# Designing a minibinder against a deazaflavin-dependent nitroreductase

This site asks a binder to cover nonpolar side chains, including a tryptophan, a valine and isoleucines, while accommodating the charged groups around them. Most of those groups are acidic, and burying a carboxylate without a partner is generally costly. The target is a deazaflavin-dependent nitroreductase from Actinomycetes, and the binder is a 64-residue helical miniprotein. All structures here are computed, and every verdict on binding comes from calculation rather than experiment.

Target sequence: MTDPRLSIRPPEWLKDVNAQIMSDPESSAAVLTVVGRRSGTPRRTPVTLYETEGSRYLVGGFPGADWVRNVRAAETAELSVAGTEERIRLVELDAASAEPILRAWPEVTPDGVAIMRDAGVIPDVTPDSLAAVAGLCPVFRVESA

Starting binder: SKELRERLQKAFDKPIHEIVEEIRKLVERETGNREITRAVHPFLMLSAYQLKRAFRRFLRRELQ

Computed backbone of the complex, before any changes:
């Protein structure tokens, strides 16, 4: 049985917020650039970069997001943090390895998990609810390419 | 120090998130209107972003 949450996309209004973030030269946001699978052109998305114990992670909080699909189709991507660009490879974790990263997500990005809740990905913003979507919301480890 | 700036930024950002959540809930409760509530949310997120950014710039300027 297919989980209907696999089709949940970021809310449309988030596009405007993301565009403002990406146009801000003072922004500290991490920006992921990956080739769009259908368009073949670079697609840019602000992402939350979580660093813990010497490793860096991205979480697809909306399973149906375009960047998640594009990352799975791409071999490499570009990550820009504070104007420093890095060619990266994203390695998707299994559910067991993803679980502790998701459990931390409410503290990492309170605003992000609130939007996930409102979109119906999670019932509330507790660590247990985030851990429970391991295997639904992908977690990627960021490696230098 | 960078570590001090990061701690102060986190301490600043947390109540901003709480205020955004409270205002969003208030708008939903007082209007009973999902369309108005949805229109207010992007405004709150952008406003909070700009306030957090202003504080980050202040800390970079004033603290080593």
């Amino acid at each position: 049985m297919t989980d209907p949450r696999l089709s949940i996309r970021p809310p449309e209004w988030l596009k405007d917020v993301n565009a403002q973030i990406m146009s801000d030269p003072e922004s500290s946001a991490a920006v992921l650039t990956v080739v769009g699978r259908r368009s073949g052109t670079p697609r840019r998305t602000p992402v939350t970069l979580y660093e813990t114990e010497g490793s860096r992670y991205l979480v697809g909080g909306f399973p149906g997001a375009d960047w998640v699909r594009n990352v799975r189709a791409a071999e490499t991507a570009e990550l820009s943090v504070a104007g420093t660009e890095e060619r990266i490879r994203l390695v998707e974790l299994d559910a067991a390895s993803a679980e502790p990263i998701l459990r931390a997500w409410p503290e990492v990005t309170p605003d992000g998990v609130a939007i996930m809740r409102d979109a119906g990905v999670i019932p509330d913003v507790t660590p247990d609810s985030l851990a429970a979507v391991a295997g639904l919301c992908p977690v990627f480890r960021v490696e230098s390419a | 120090s960078k570590e001090l700036r990061e701690r102060l930024q986190k301490a600043f950002d947390k109540p901003i998130h709480e205020i955004v959540e409270e205002i969003r809930k208030l708008v939903e409760r007082e209007t009973g209107n999902r369309e108005i509530t949805r229109a207010v949310h992007p405004f709150l997120m952008l406003s909070a972003y700009q306030l957090k950014r202003a504080f980050r710039r202040f800390l970079r300027r004033e603290l080593q």

Initially, binder helix 1 presents H17, E21 and R24 to the target's P110, D111, R117 and D118. Helix 2 runs past the target's W13, V17, Q20 and I21 to loop residues D24 and E26. Mutations always refer to the binder, and each trial is compared with the current lead, the best design up to that point.

## Trial 1: I16V, R24Y, M45I, A48G

With I16V, R24Y, M45I and A48G, the binder scores below the starting design. No reliable pose emerges, so the cause is uncertain. Tyrosine cannot reproduce R24's salt bridge to target D118, and glycine may loosen helix 2. M45I reshapes a side chain resting on target W13 and D111, while I16 has no steady target contact to lose.

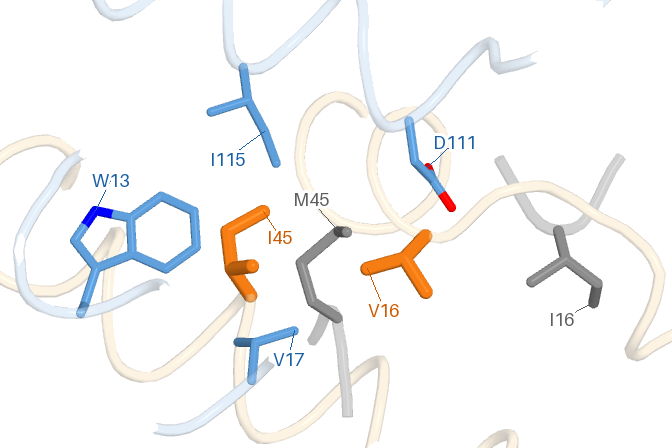
M45I and I16V near target W13, V17, D111 and I115, with old side chains gray, new ones orange and target residues blue. Each close-up shows one of several predicted models, with close polar atoms joined by dashes; the discussion ignores those that don't recur across predictions.

## Trial 2: M45F, R53F, R57H, R60T

Predicted affinity is lower for M45F, R53F, R57H and R60T, and the pose is unresolved. The mutations strip helix 2 of arginines facing the target's acidic loop, including those paired with D24 and E26. Lost charge pairing is a plausible cause, though F45 could also crowd target W13.

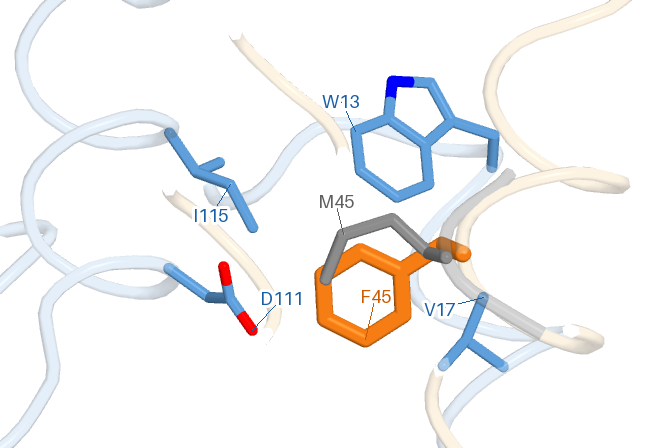
M45F beside target W13, V17, D111 and I115, with the variant overlaid on the earlier pose.

## Trial 3: H17N, E21R

The H17N and E21R variant scores below the current lead and has no dependable placement. In helix 1 of the lead, H17 hydrogen-bonds to target D111 and E21 pairs with target R117. Reversing the latter charge probably turns attraction into repulsion, although losing the histidine ring may also matter.

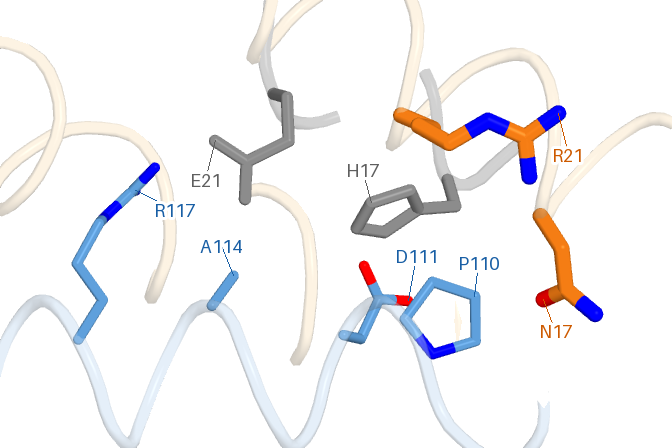
H17N and E21R with target P110, D111, A114 and R117.

## Trial 4: M45I, R53K

M45I with R53K scores above the current lead, and both carry forward. I45 keeps methionine's contacts with target W13 and D111, perhaps fitting better as a less flexible side chain. K53 retains the salt bridge to target D24 but loses the packing there. Binder R56 gains a hydrogen bond to target S28, while binder Q50 loses its bond to Q20. Neither mutation is isolated, but isoleucine alone seems unlikely to explain trial 1.

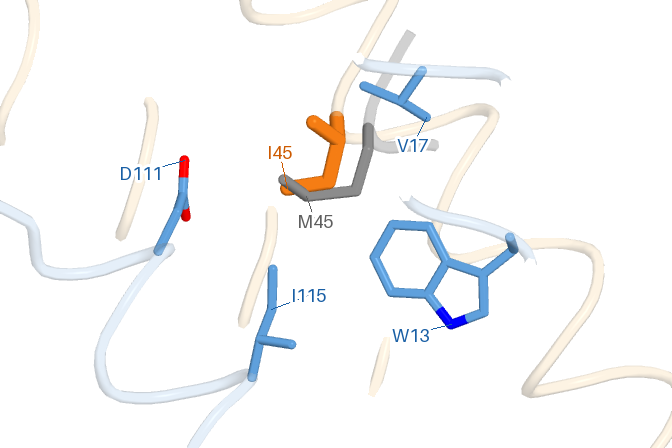
M45I among target W13, V17, D111 and I115.

## Trial 5: L46K, Q50L

For L46K and Q50L, predicted affinity is far lower. The lead's L46 lies against target V17 and Q20, and its Q50 has no steady contact. Exchanging polar and nonpolar character at these neighboring helix 2 positions may mismatch the surface, but without a trustworthy pose neither can be blamed.

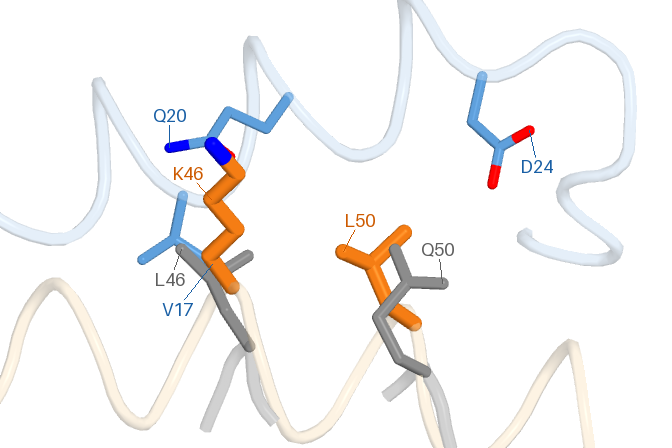
L46K and Q50L near target V17, Q20 and D24, with the variant overlaid on the earlier pose.

## Trial 6: K14R, E62V

K14R plus E62V gives higher predicted affinity and becomes the current lead. Neither original residue contacts the target steadily. R14, in helix 1, now just grazes target P106, E107 and P110, while V62 makes no lasting contact. Removing a negative charge might help near an acidic site, but the contacts explain little.

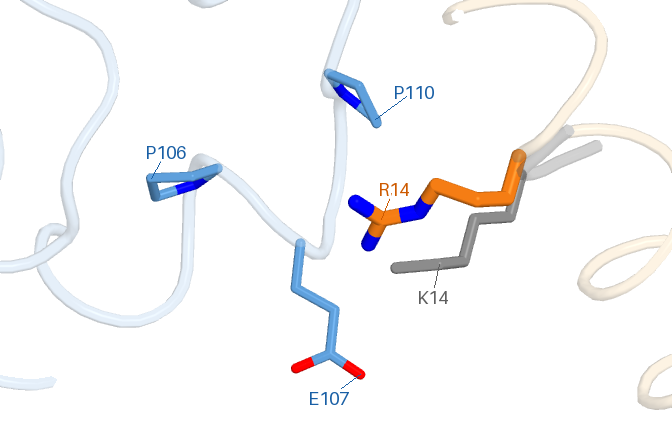
K14R beside target P106, E107 and P110.

## Trial 7: K25A, H41F, P42A, L46K

Together, K25A, H41F, P42A and L46K score above the current lead and are all kept. Where H41 meets only target W13, F41 also reaches A114, I115 and D118, suggesting that the nonpolar ring fills the space between the target's helices. K46 trades leucine's contacts for packing on W13 and a salt bridge to D16. A42 stays against W13 and may favor the helix, while position 25 remains out of contact.

The pose also shifts. Binder Y49 exchanges its hydrogen bond to target D24 for packing on V17 and Q20, and binder R24 gives up D118 to lie against R117. Credit belongs to the combination, and the contrast with trial 5 suggests that K46's effect depends on its neighbors.

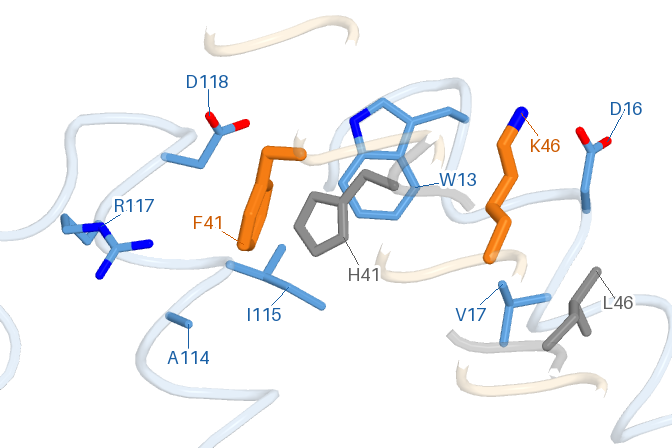
H41F and L46K with target W13, D16, V17, A114, I115, R117 and D118.

## Trial 8: H17I, E21F

Predicted affinity is lower with H17I and E21F. The hydrogen bond to target D111 and the salt bridge to R117 disappear. In a shifted pose, I17 meets target A114, and F21 lies on W13, A114, I115 and D118. Binder K10 gains backbone hydrogen bonds to target E107 and V108, but binder F41 loses A114. The new ring may compete for surface that F41 already covers.

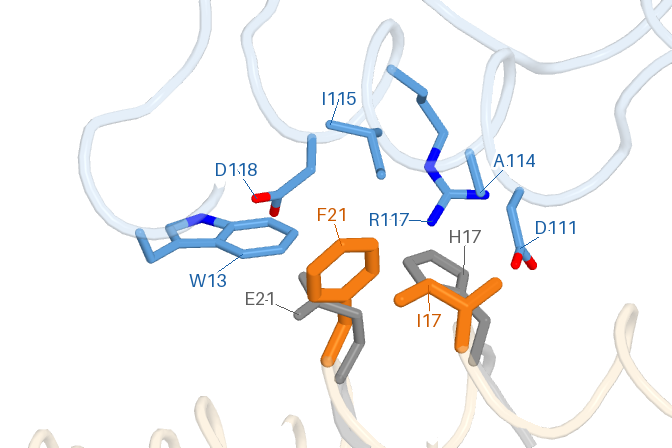
E21F and H17I near target W13, D111, A114, I115, R117 and D118, with the old binder overlaid on the new pose.

## Trial 9: P15A, K53R

The P15A and K53R variant scores above the current lead and replaces it. K53 by now only brushes target Q20 and D24, whereas the restored arginine forms a salt bridge to D24. Its longer reach may suit the pose adopted since trial 4. Position 15 has no steady contact either way, though removing proline could stabilize helix 1.

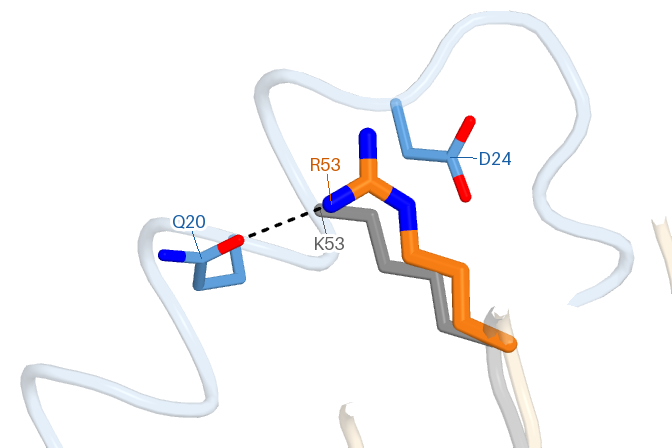
K53R next to target Q20 and D24.

## Trial 10: H17D, E21Y, R38H, K46L

H17D, E21Y, R38H and K46L leave predicted affinity far lower, with no convincing pose. Each replaces a polar partner of the target: H17 for D111, E21 for R117, R38 for D118 and K46 for D16. Aspartate at 17 would also put like charges together near target D111. Any of these could contribute.

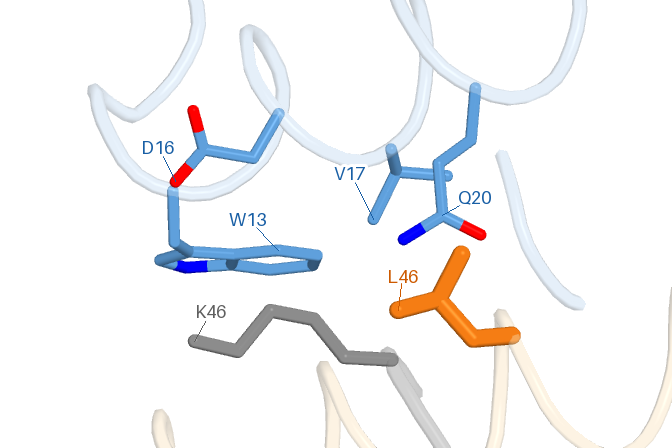
K46L near target W13, D16, V17 and Q20.

## Trial 11: F41Y, I45V, K46L, R57K

Combining F41Y, I45V, K46L and R57K scores far below the current lead. Y41 hydrogen-bonds to the backbone of target I115 but loses A114, and the smaller V45 no longer reaches D111. L46 touches target D16 and V17 without the salt bridge or the W13 contact, and K57 loses arginine's pairing with D24. These conservative-looking and charge-removing changes apparently cost more together than the new hydrogen bond returns.

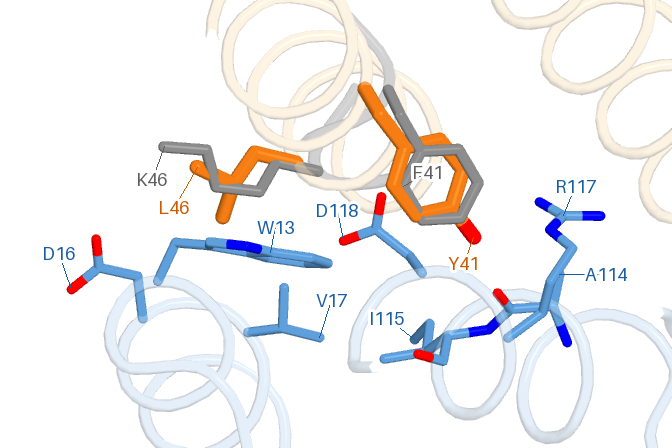
F41Y and K46L with target W13, D16, V17, A114, I115, R117 and D118.

## Trial 12: E21V, I45N

Predicted affinity is far lower for E21V with I45N. V21 abandons the salt bridge to target R117, and N45 keeps W13 but loses D111, placing a polar amide where a hydrocarbon probably fits better. Binder R24 takes over target D118 from binder R38, and H17 gains packing on D111, evidently without making up the loss.

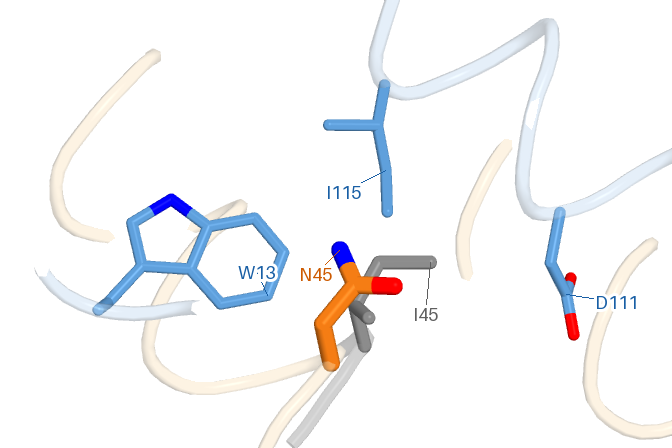
I45N beside target W13, D111 and I115.

## Trial 13: F41E, R57Q

F41E and R57Q put the score far below the current lead. E41 pairs with target R117, but gives up the ring's packing and sits close to the like charge of D118. Q57 loses the bridge to target D24, and the binder's R38 and I45 lose D118 and D111, respectively. A new ion pair seems a poor exchange for this much of the interface.

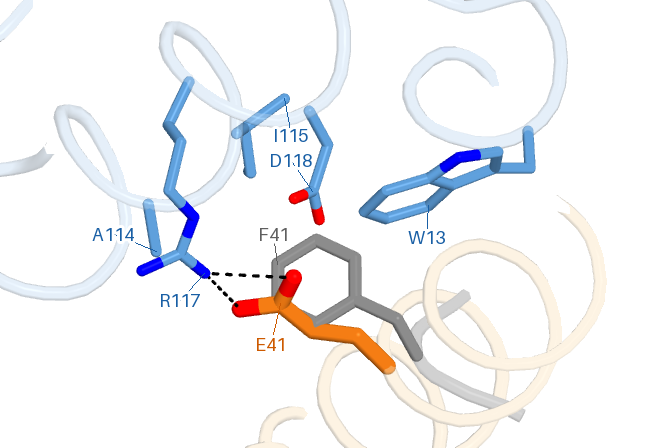
F41E among target W13, A114, I115, R117 and D118.

## Trial 14: R24F, K52I

With R24F and K52I, predicted affinity is far lower. F24 still rests on target R117 and removes a like-charge pairing, which looks helpful. However, I52 cannot replace lysine's salt bridge to target D111, and the binder's I45 and Y49 lose D111 and Q20. Leaving that aspartate with less support is the likelier cost.

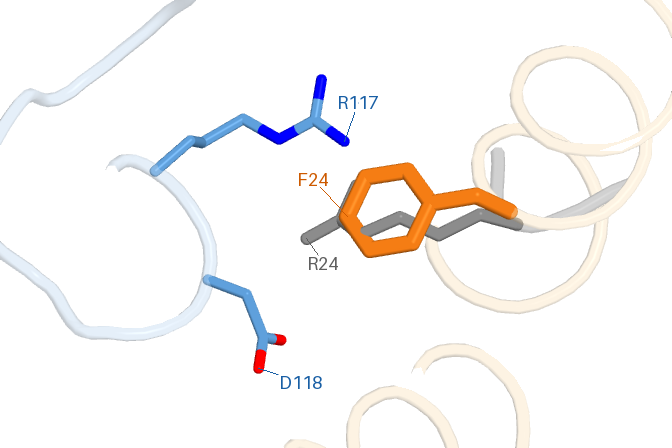
R24F near target R117 and D118.

## Trial 15: F41L, K52Y

The F41L and K52Y variant scores far below the current lead. Leucine keeps only target D118, losing W13, A114 and I115, so nonpolar character alone appears insufficient. Y52 offers target D111 a neutral hydrogen bond in place of a salt bridge. Binder R38 gains packing on D118, but Y49 and Q50 both lose target Q20.

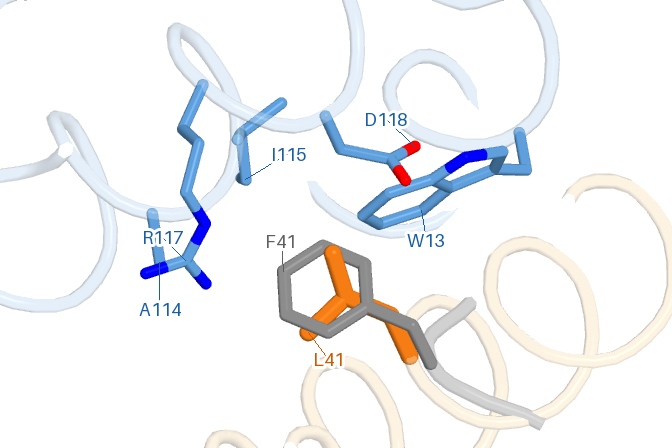
F41L with target W13, A114, I115, R117 and D118.

## Trial 16: R24Y, V27A, R29E, K46L

Predicted affinity is far lower for R24Y, V27A, R29E and K46L. Y24 keeps the contact with target R117, and positions 27 and 29 have no steady contacts before or after. The clearest loss is at L46, which only skims target D16 and V17, without lysine's salt bridge or W13 packing. Every variant containing K46L scores far below the lead, though none isolates it.

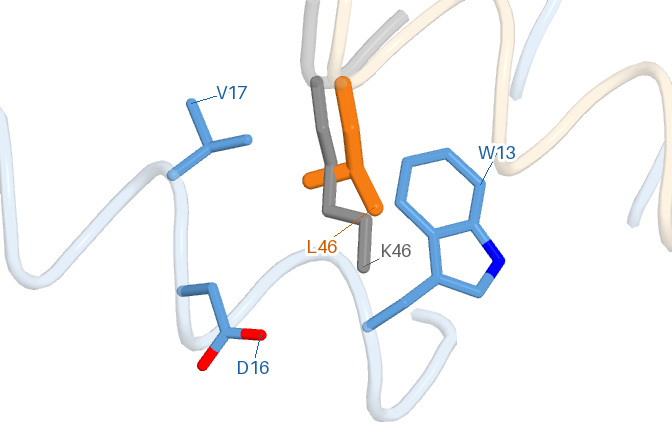
K46L beside target W13, D16 and V17.

## What the target wants from a binder

The best design comes from trial 9. It scores far above the start, has a confidently predicted interface, and carries K14R, P15A, K25A, H41F, P42A, M45I, L46K and E62V.

Final binder: SKELRERLQKAFDRAIHEIVEEIRALVERETGNREITRAVFAFLIKSAYQLKRAFRRFLRRVLQ

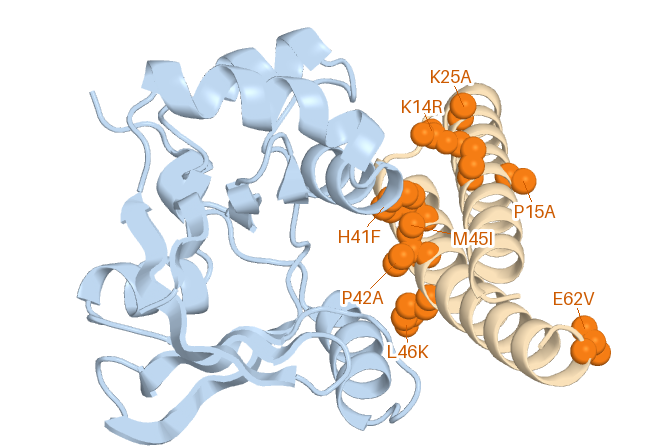
The final complex, with the target pale blue, the binder pale orange and side chains that differ from the start as orange spheres.

The predictions favor a nonpolar center on helix 2. Phenylalanine at 41 spans target W13, A114, I115 and D118, with A42 and I45 also against W13. Binder Y49 covers target V17, Q20 and I21, and binder Q50 hydrogen-bonds to Q20.

Around that center, they favor long basic side chains facing the target's acids: binder R38 for D118, K46 for D16, K52 for D111, and R53, R56 and R57 for D24, with R60 against E26. On helix 1, they favor H17 as a hydrogen-bond partner for target D111 and an acidic E21 opposite target R117.

Changes to avoid are shrinking or adding polarity at 41 and 45, removing the basic residues, and replacing H17 and E21 with hydrophobic or mismatched charged groups. Because every trial combines mutations, these preferences are inferred from recurring patterns rather than established one residue at a time.